Interviewer: How does a nanobody grip a site that mixes exposed strand backbone, hydrophobic side chains and charged groups, each needing a different partner? The target here is the bacterial transcriptional activator HlyU.

The target sequence is: MSFLKRLFGGGGGGEAAEPGNAAPAKQVEHKGFTISATPYKADGQYQTCGVVSKEVDGVVKEHKFIRADRFAGLDDAVDISIKKGIQLVDEQGERIFG

The starting nanobody is: QVQLQESGGGLVQAGGSLRLSCAASGRTVSSLLVGWYRQAPGKEREFVATIALGGYTDYADSVKGRFTISRDNAKNTVYLQMNSLKPEDTAVYYCAAVPPVDVYGYNRAEYYSYWGQGTQVTVSS

Predicted starting complex, target first:
Amino acid sequence: MSFLKRLFGGGGGGEAAEPGNAAPAKQVEHKGFTISATPYKADGQYQTCGVVSKEVDGVVKEHKFIRADRFAGLDDAVDISIKKGIQLVDEQGERIFG
Amino acid sequence: QVQLQESGGGLVQAGGSLRLSCAASGRTVSSLLVGWYRQAPGKEREFVATIALGGYTDYADSVKGRFTISRDNAKNTVYLQMNSLKPEDTAVYYCAAVPPVDVYGYNRAEYYSYWGQGTQVTVSS
């Protein structure tokens, strides 16, 4: 039950980060999965992007996703990234890891 | 339909560099999620790098800091610059692509619809 310590903690104080290594803009827990929003700026808008992760048998597994949705505002892209991660978990559960 | 053609593979000494190219036809590379995968003998195909809409890039941990993916829209080509090569980088490298709508799981091979034929990279010690 310690994978939350490894994944939780990005909510309020992200370090400066490079593309692809940035602390998530938001993380939530859903049905034992961690959903992290990592939207990025493209062509003046924010692209929906994130990671669904879970510790399974001592190994952290990740499903990294990008969607076509773009938003002018970062907060909207964050919200949709989280909602889509939740939807992925609800639809597929651990099958998202293969 | 999208067709992908890799080039640039070959034999290189450890510590050396190689640049792979993935030339696309049928669609512009800027309208695709494009990734590189590799498969060593007896191993599963593994994610190496991706470049997405708007230029977002991500890498497998094993290649981060050594490999750089890039895109030249005028040439409709995606590149993988591989530096500081190690014998464990020896594999067939595949370019893969998928149209951008409702893409899930860019670090998973099953989500890619189009695949190139592969190009062999061999790193000698």

Designer: Every effect comes from comparing computed interfaces, so structures and outcomes alike are predictions rather than measurements. Numbering is sequential along each chain and follows no antibody scheme. All swaps are in the binder, and each variant is compared with the current lead, initially the starting design.

Interviewer: What happens with G54->L + Y106->F, in CDR2 and CDR3 respectively?

Designer: The pair is expected to reduce affinity. G54 only grazes target A42, while Y106 pairs its backbone with target K64 and rests against K64, F65 and I66. The variant has no reliable placement, so the cost could come from the added bulk, the missing hydroxyl or both.

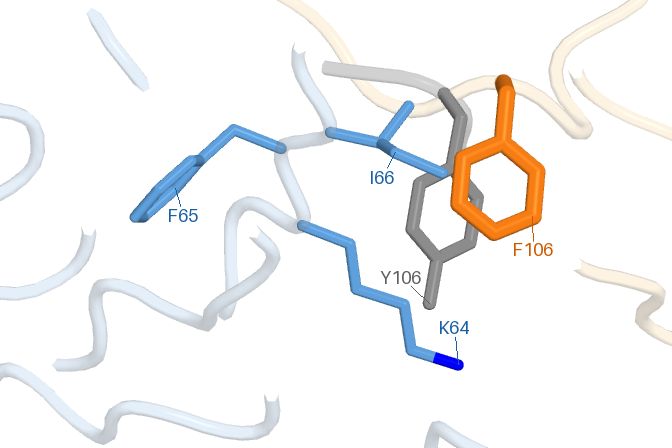
Y106->F beside target K64, F65 and I66, with the old side chain gray, the new one orange and the target's residues blue. In every panel, a dashed line is a polar contact in that particular model; the description keeps to bonds found in a majority of the models.

Interviewer: And V103->Y + G105->R, both in CDR3?

Designer: That is a predicted loss. V103 lightly touches target I66 and R67, and the G105 backbone hydrogen-bonds to target H63 and K64. Large side chains may crowd this close approach, but the variant's binding geometry is uncertain.

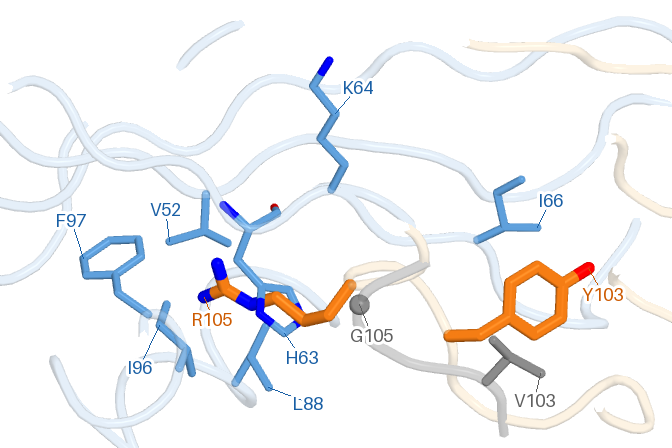
V103->Y + G105->R, overlaid on the earlier pose, near target H63, K64, I66 and L88.

Interviewer: What about R108->G, further along CDR3?

Designer: The modelled interface deteriorates. R108 hydrogen-bonds to the backbone of target I96 and lies against F97. Glycine has no side chain to reach them, which may be why no dependable pose emerges.

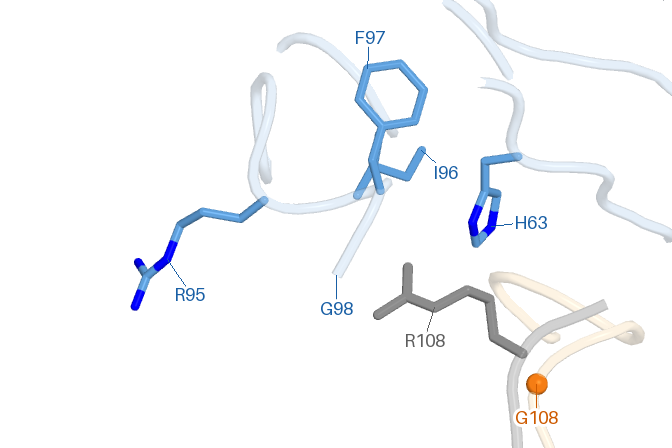
R108->G with target H63, I96 and F97.

Interviewer: How does Y106->W + Y111->I fare in the same loop?

Designer: Predicted affinity falls. Y106 lies along the target strand from K64 to I66, and Y111 leans on target H63. One swap enlarges a ring and the other removes one, and with no trustworthy pose I cannot separate their effects.

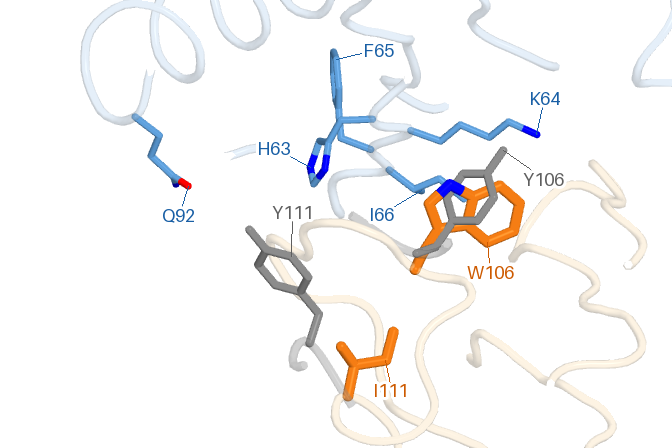
Y106->W + Y111->I with target H63, K64, F65 and I66.

Interviewer: What does N107->P do in CDR3?

Designer: It is expected to reduce affinity. N107 sits against target K64 and hydrogen-bonds to its backbone. Proline cannot donate a hydrogen bond and restricts the loop, both plausible costs, although its own contacts are unresolved.

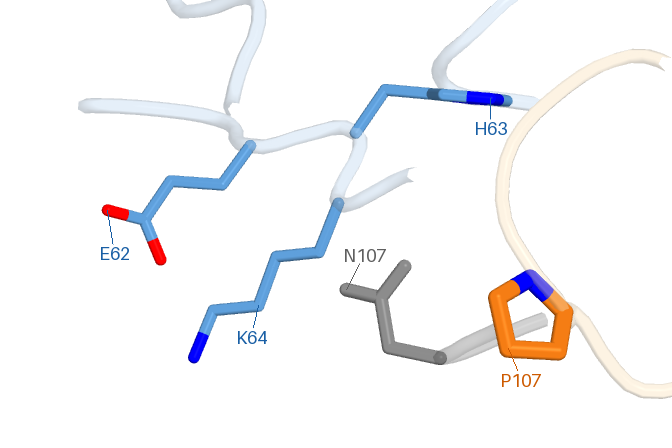
N107->P, overlaid on the earlier pose, with target E62, H63 and K64.

Interviewer: And N107->E?

Designer: Again a predicted loss, without a clear binding mode. A negative charge might seem to suit target K64, but the asparagine's bond is to the backbone. Glutamate is longer and lacks the amide donor that probably makes that bond.

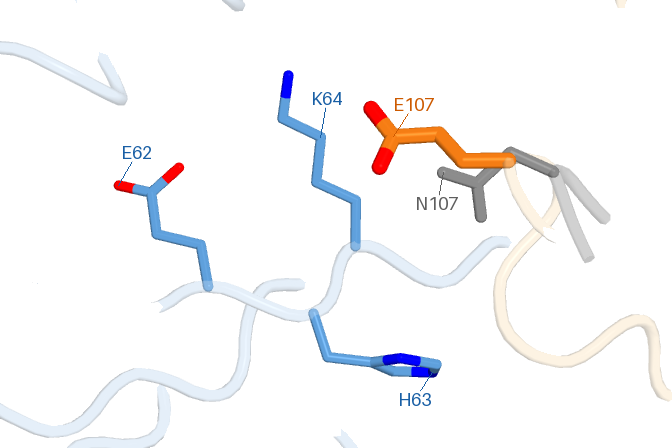
N107->E with target E62, H63 and K64.

Interviewer: What follows from D58->G in CDR2?

Designer: The modelled interface deteriorates. D58 forms a salt bridge with target K64, which glycine cannot supply. The variant cannot be placed reliably, suggesting that this charge pair helps position the binder.

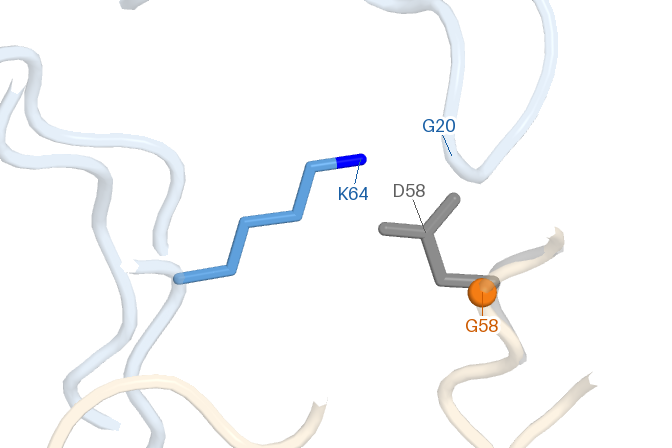
D58->G, overlaid on the earlier pose, with target G20 and K64.

Interviewer: How about P100->M in CDR3?

Designer: It is expected to enhance affinity and becomes the current lead. P100 brushes target A68, and methionine only brushes Y40 and I66. However, the pose shifts, bringing binder L53 against target R70, binder Y56 against target G20 and binder D102 against target R67. Releasing proline's constraint may let the binder settle differently.

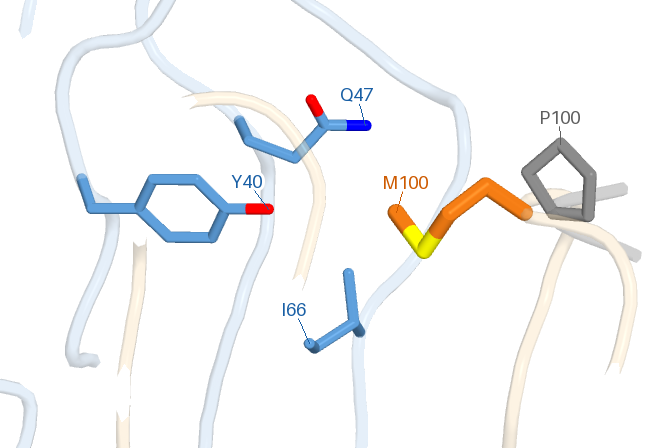
P100->M, with the old binder overlaid on the new pose, near target Y40, Q47 and I66.

Interviewer: What does G105->S do on that background?

Designer: It brings a predicted loss. The glycine backbone bonds to target H63 and K64, whereas the serine variant has no convincing pose. In this version of the loop, even a small side chain may be hard to accommodate.

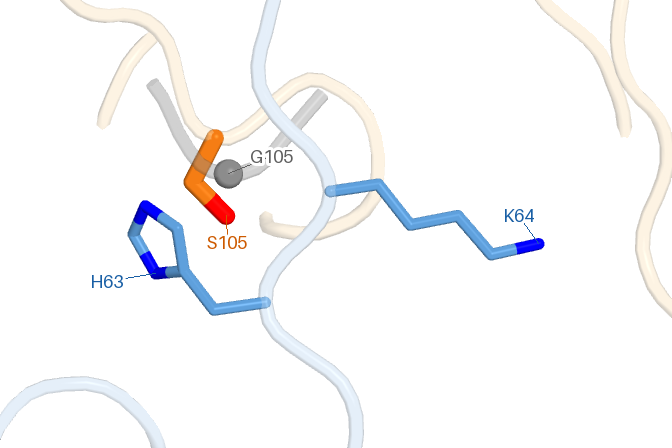
G105->S with target H63 and K64.

Interviewer: And N107->H?

Designer: The predicted loss is large, and the new contacts are uncertain. In the current lead, N107 hydrogen-bonds to the backbone of target E62 and K64. Since proline, glutamate and histidine all fall short, I infer that both the size and the bonding geometry of asparagine matter.

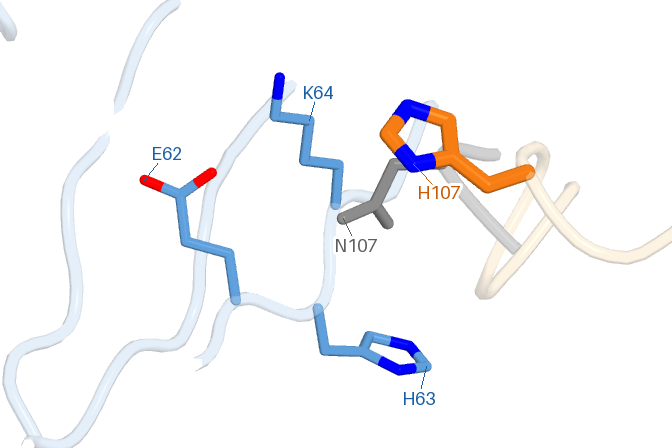
N107->H with target E62, H63 and K64.

Interviewer: What about Y56->I in CDR2 with a CDR3 swap, as Y56->I + G105->Q?

Designer: The modelled interface deteriorates sharply. Y56 covers target G20, Y40, C49 and I66, while G105 bonds to the target strand. Losing the ring or adding bulk by the strand could be responsible, but there is no firm pose to inspect.

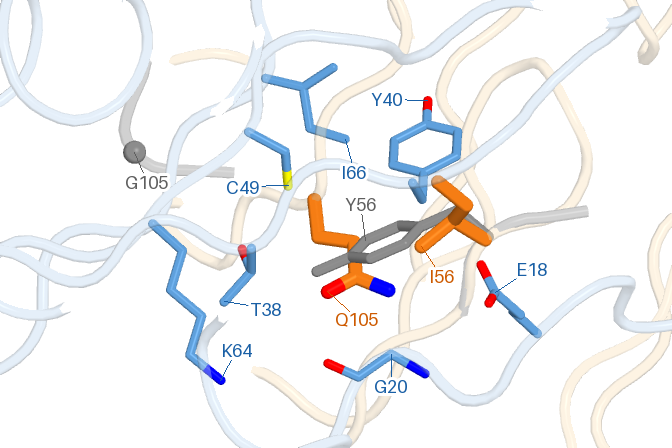
Y56->I + G105->Q, overlaid on the earlier pose, with target G20, Y40, C49, K64 and I66.

Interviewer: How does L53->F fare in CDR2?

Designer: It gives a predicted gain and joins P100->M in the current lead. Phenylalanine keeps leucine's backbone bond to target Y40 and its contact with R70, and also reaches A42 and D43. The broad ring probably covers this surface better. Elsewhere, binder V103 settles against target I66 and R67, and binder Y104 against target H63, while binder Y56 and T57 leave target G20 and binder D102 leaves target R67.

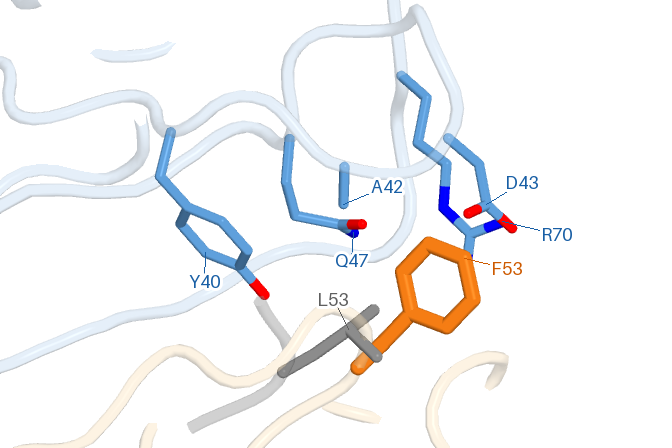
L53->F with target Y40, A42, D43 and R70.

Interviewer: What does E110->R do in CDR3?

Designer: Predicted affinity is essentially unchanged, so the swap is not kept. E110 has no consistent target contact. Arginine bonds to the backbone of target R95 but also approaches its positive charge, and those effects may cancel.

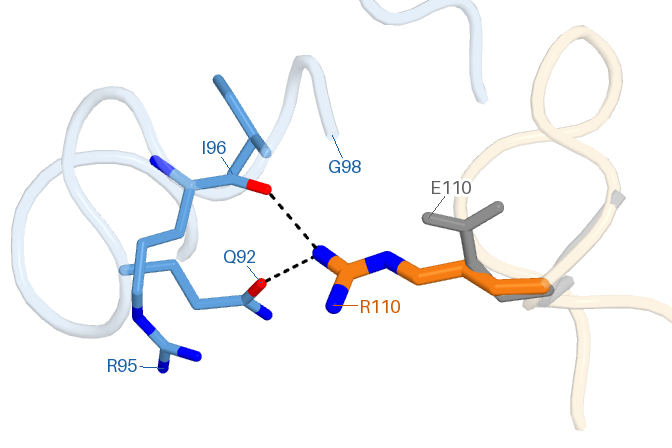
E110->R, with the old binder overlaid on the new pose, near target Q92, R95 and I96.

Interviewer: And G105->S, now that binder F53 is present?

Designer: It is expected to reduce affinity greatly. Here G105 only skims the target strand from H63 to I66. Serine presses against target H63 and binder M100 gains target I66, but binder V103 loses I66, and binder Y104 loses target H63 and L88. The new contact seems to come at its neighbours' expense.

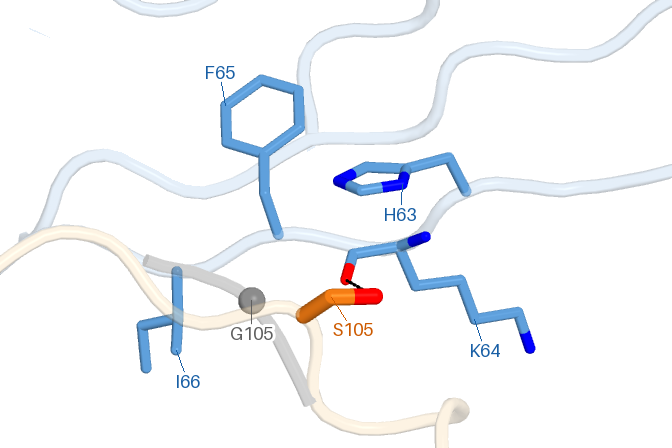
G105->S with target H63, K64, F65 and I66.

Interviewer: What happens with F53->D + V101->D, in CDR2 and CDR3?

Designer: That is a large predicted loss. D53 forms a salt bridge with target R70, but gives up the ring's packing and sits near the negative target D43. Position 101 grazes target A68 before and after, and binder Y104 loses target H63. Repulsion and lost packing may outweigh the salt bridge, though neither swap is isolated.

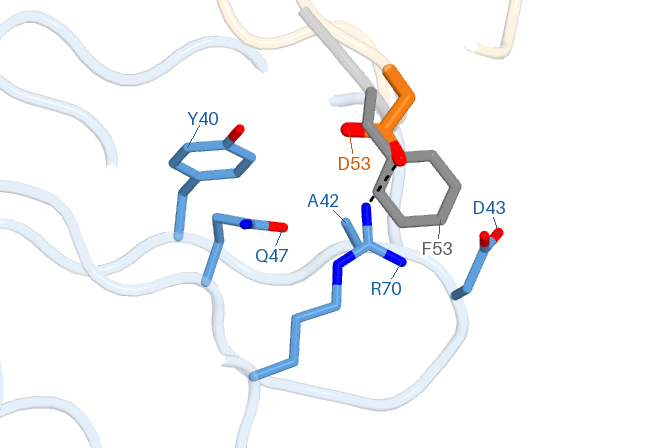
F53->D with target Y40, A42, D43 and R70.

Interviewer: What about V101->S + G105->S?

Designer: The modelled interface improves, and both swaps enter the current lead. S105 rests on target H63 and hydrogen-bonds to it and to the K64 backbone. Binder R108 also meets H63, while binder Y104 and Y111 lose their contacts with it. S101 gives up valine's faint touch on target A68 and has no stable partner.

G105->S alone is a large predicted loss on the same background, so its value depends on position 101. Perhaps S101 lets the loop adjust, but the contacts do not show how.

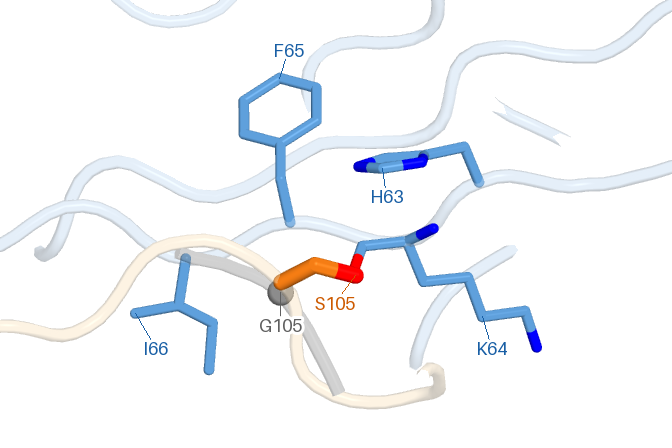
G105->S beside target H63, K64, F65 and I66.

Interviewer: How does P99->E fare in CDR3?

Designer: Predicted affinity drops steeply. Neither residue holds a target contact, yet binder V103 loses target I66 and binder Y104 loses its backbone bond to target R67. The effect looks indirect, with proline possibly maintaining the loop's shape.

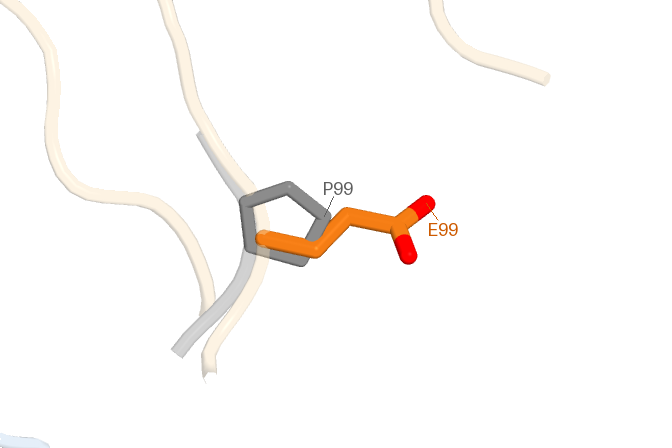
P99->E, with the old binder overlaid on the new pose and no target residue near enough to draw.

Interviewer: And A52->L + M100->P, in CDR2 and CDR3?

Designer: The pair is expected to reduce affinity. A52 just reaches target Y40 and I66, and leucine makes fuller contact with P19 and Y40. But M100, which now lies against target R70, becomes a proline that merely grazes A68. Binder Y56 also loses target C49, and binder Y106 loses target F65. The result fits the earlier preference for methionine, although leucine may contribute.

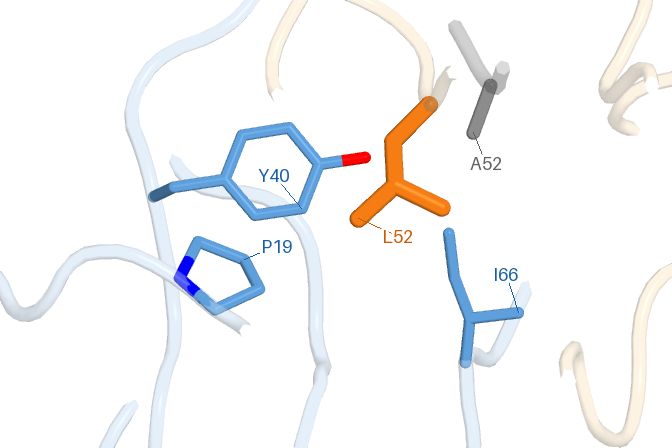
A52->L with target P19, Y40 and I66.

Interviewer: What does Y56->I do alone?

Designer: It causes a large predicted loss. Tyrosine spans target P19, Y40, C49 and I66, whereas isoleucine retains only P19 and Y40. Binder S105 also loses its packing against target H63, and binder N107 its bond to target E62. Hydrophobicity alone seems insufficient without the ring's reach.

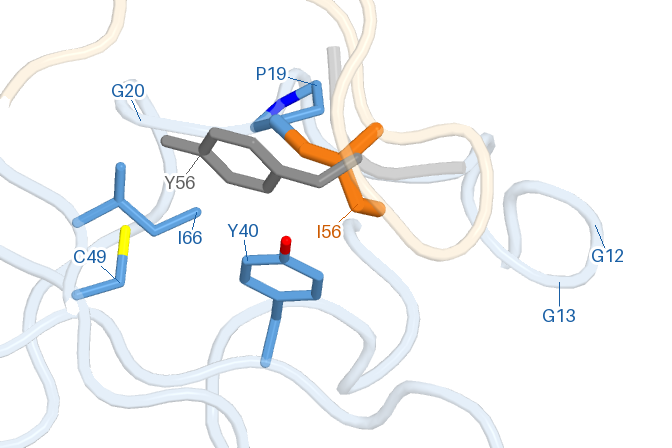
Y56->I with target P19, Y40, C49 and I66.

Interviewer: Which design comes out best overall?

Designer: The one carrying L53->F + P100->M + V101->S + G105->S. It shows a large predicted gain over the start, with a confidently modelled interface.

Its sequence is: QVQLQESGGGLVQAGGSLRLSCAASGRTVSSLLVGWYRQAPGKEREFVATIAFGGYTDYADSVKGRFTISRDNAKNTVYLQMNSLKPEDTAVYYCAAVPMSDVYSYNRAEYYSYWGQGTQVTVSS

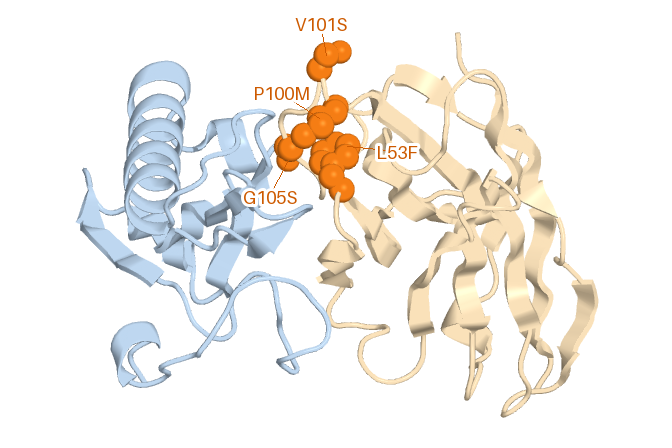
The whole final complex, with the target pale blue, the binder pale orange and the side chains that differ from the start as orange spheres.

Interviewer: So what does this target want from a binder?

Designer: The predictions favor a CDR3 that hydrogen-bonds along the target strand from E62 to I66. Binder Y104 and Y106 pair backbone to backbone with target I66 and K64, and Y104 also reaches target R67, L88 and Q92. Around them, the favored binder residues are a compact amide at 107, a long arginine at 108 against target H63 and F97, and proline at 99 with methionine at 100. Position 105 does best small, with serine favored only alongside S101.

In CDR2, they favor aromatic rings at 53 and 56, around target Y40 and I66, and an acidic residue at 58 facing target K64. They argue against shrinking those rings, replacing binder N107 or P99, or stripping the side chains from binder D58 and R108. Variants that add bulk at 105 or put a new charge beside a like charge on the target bring no predicted benefit.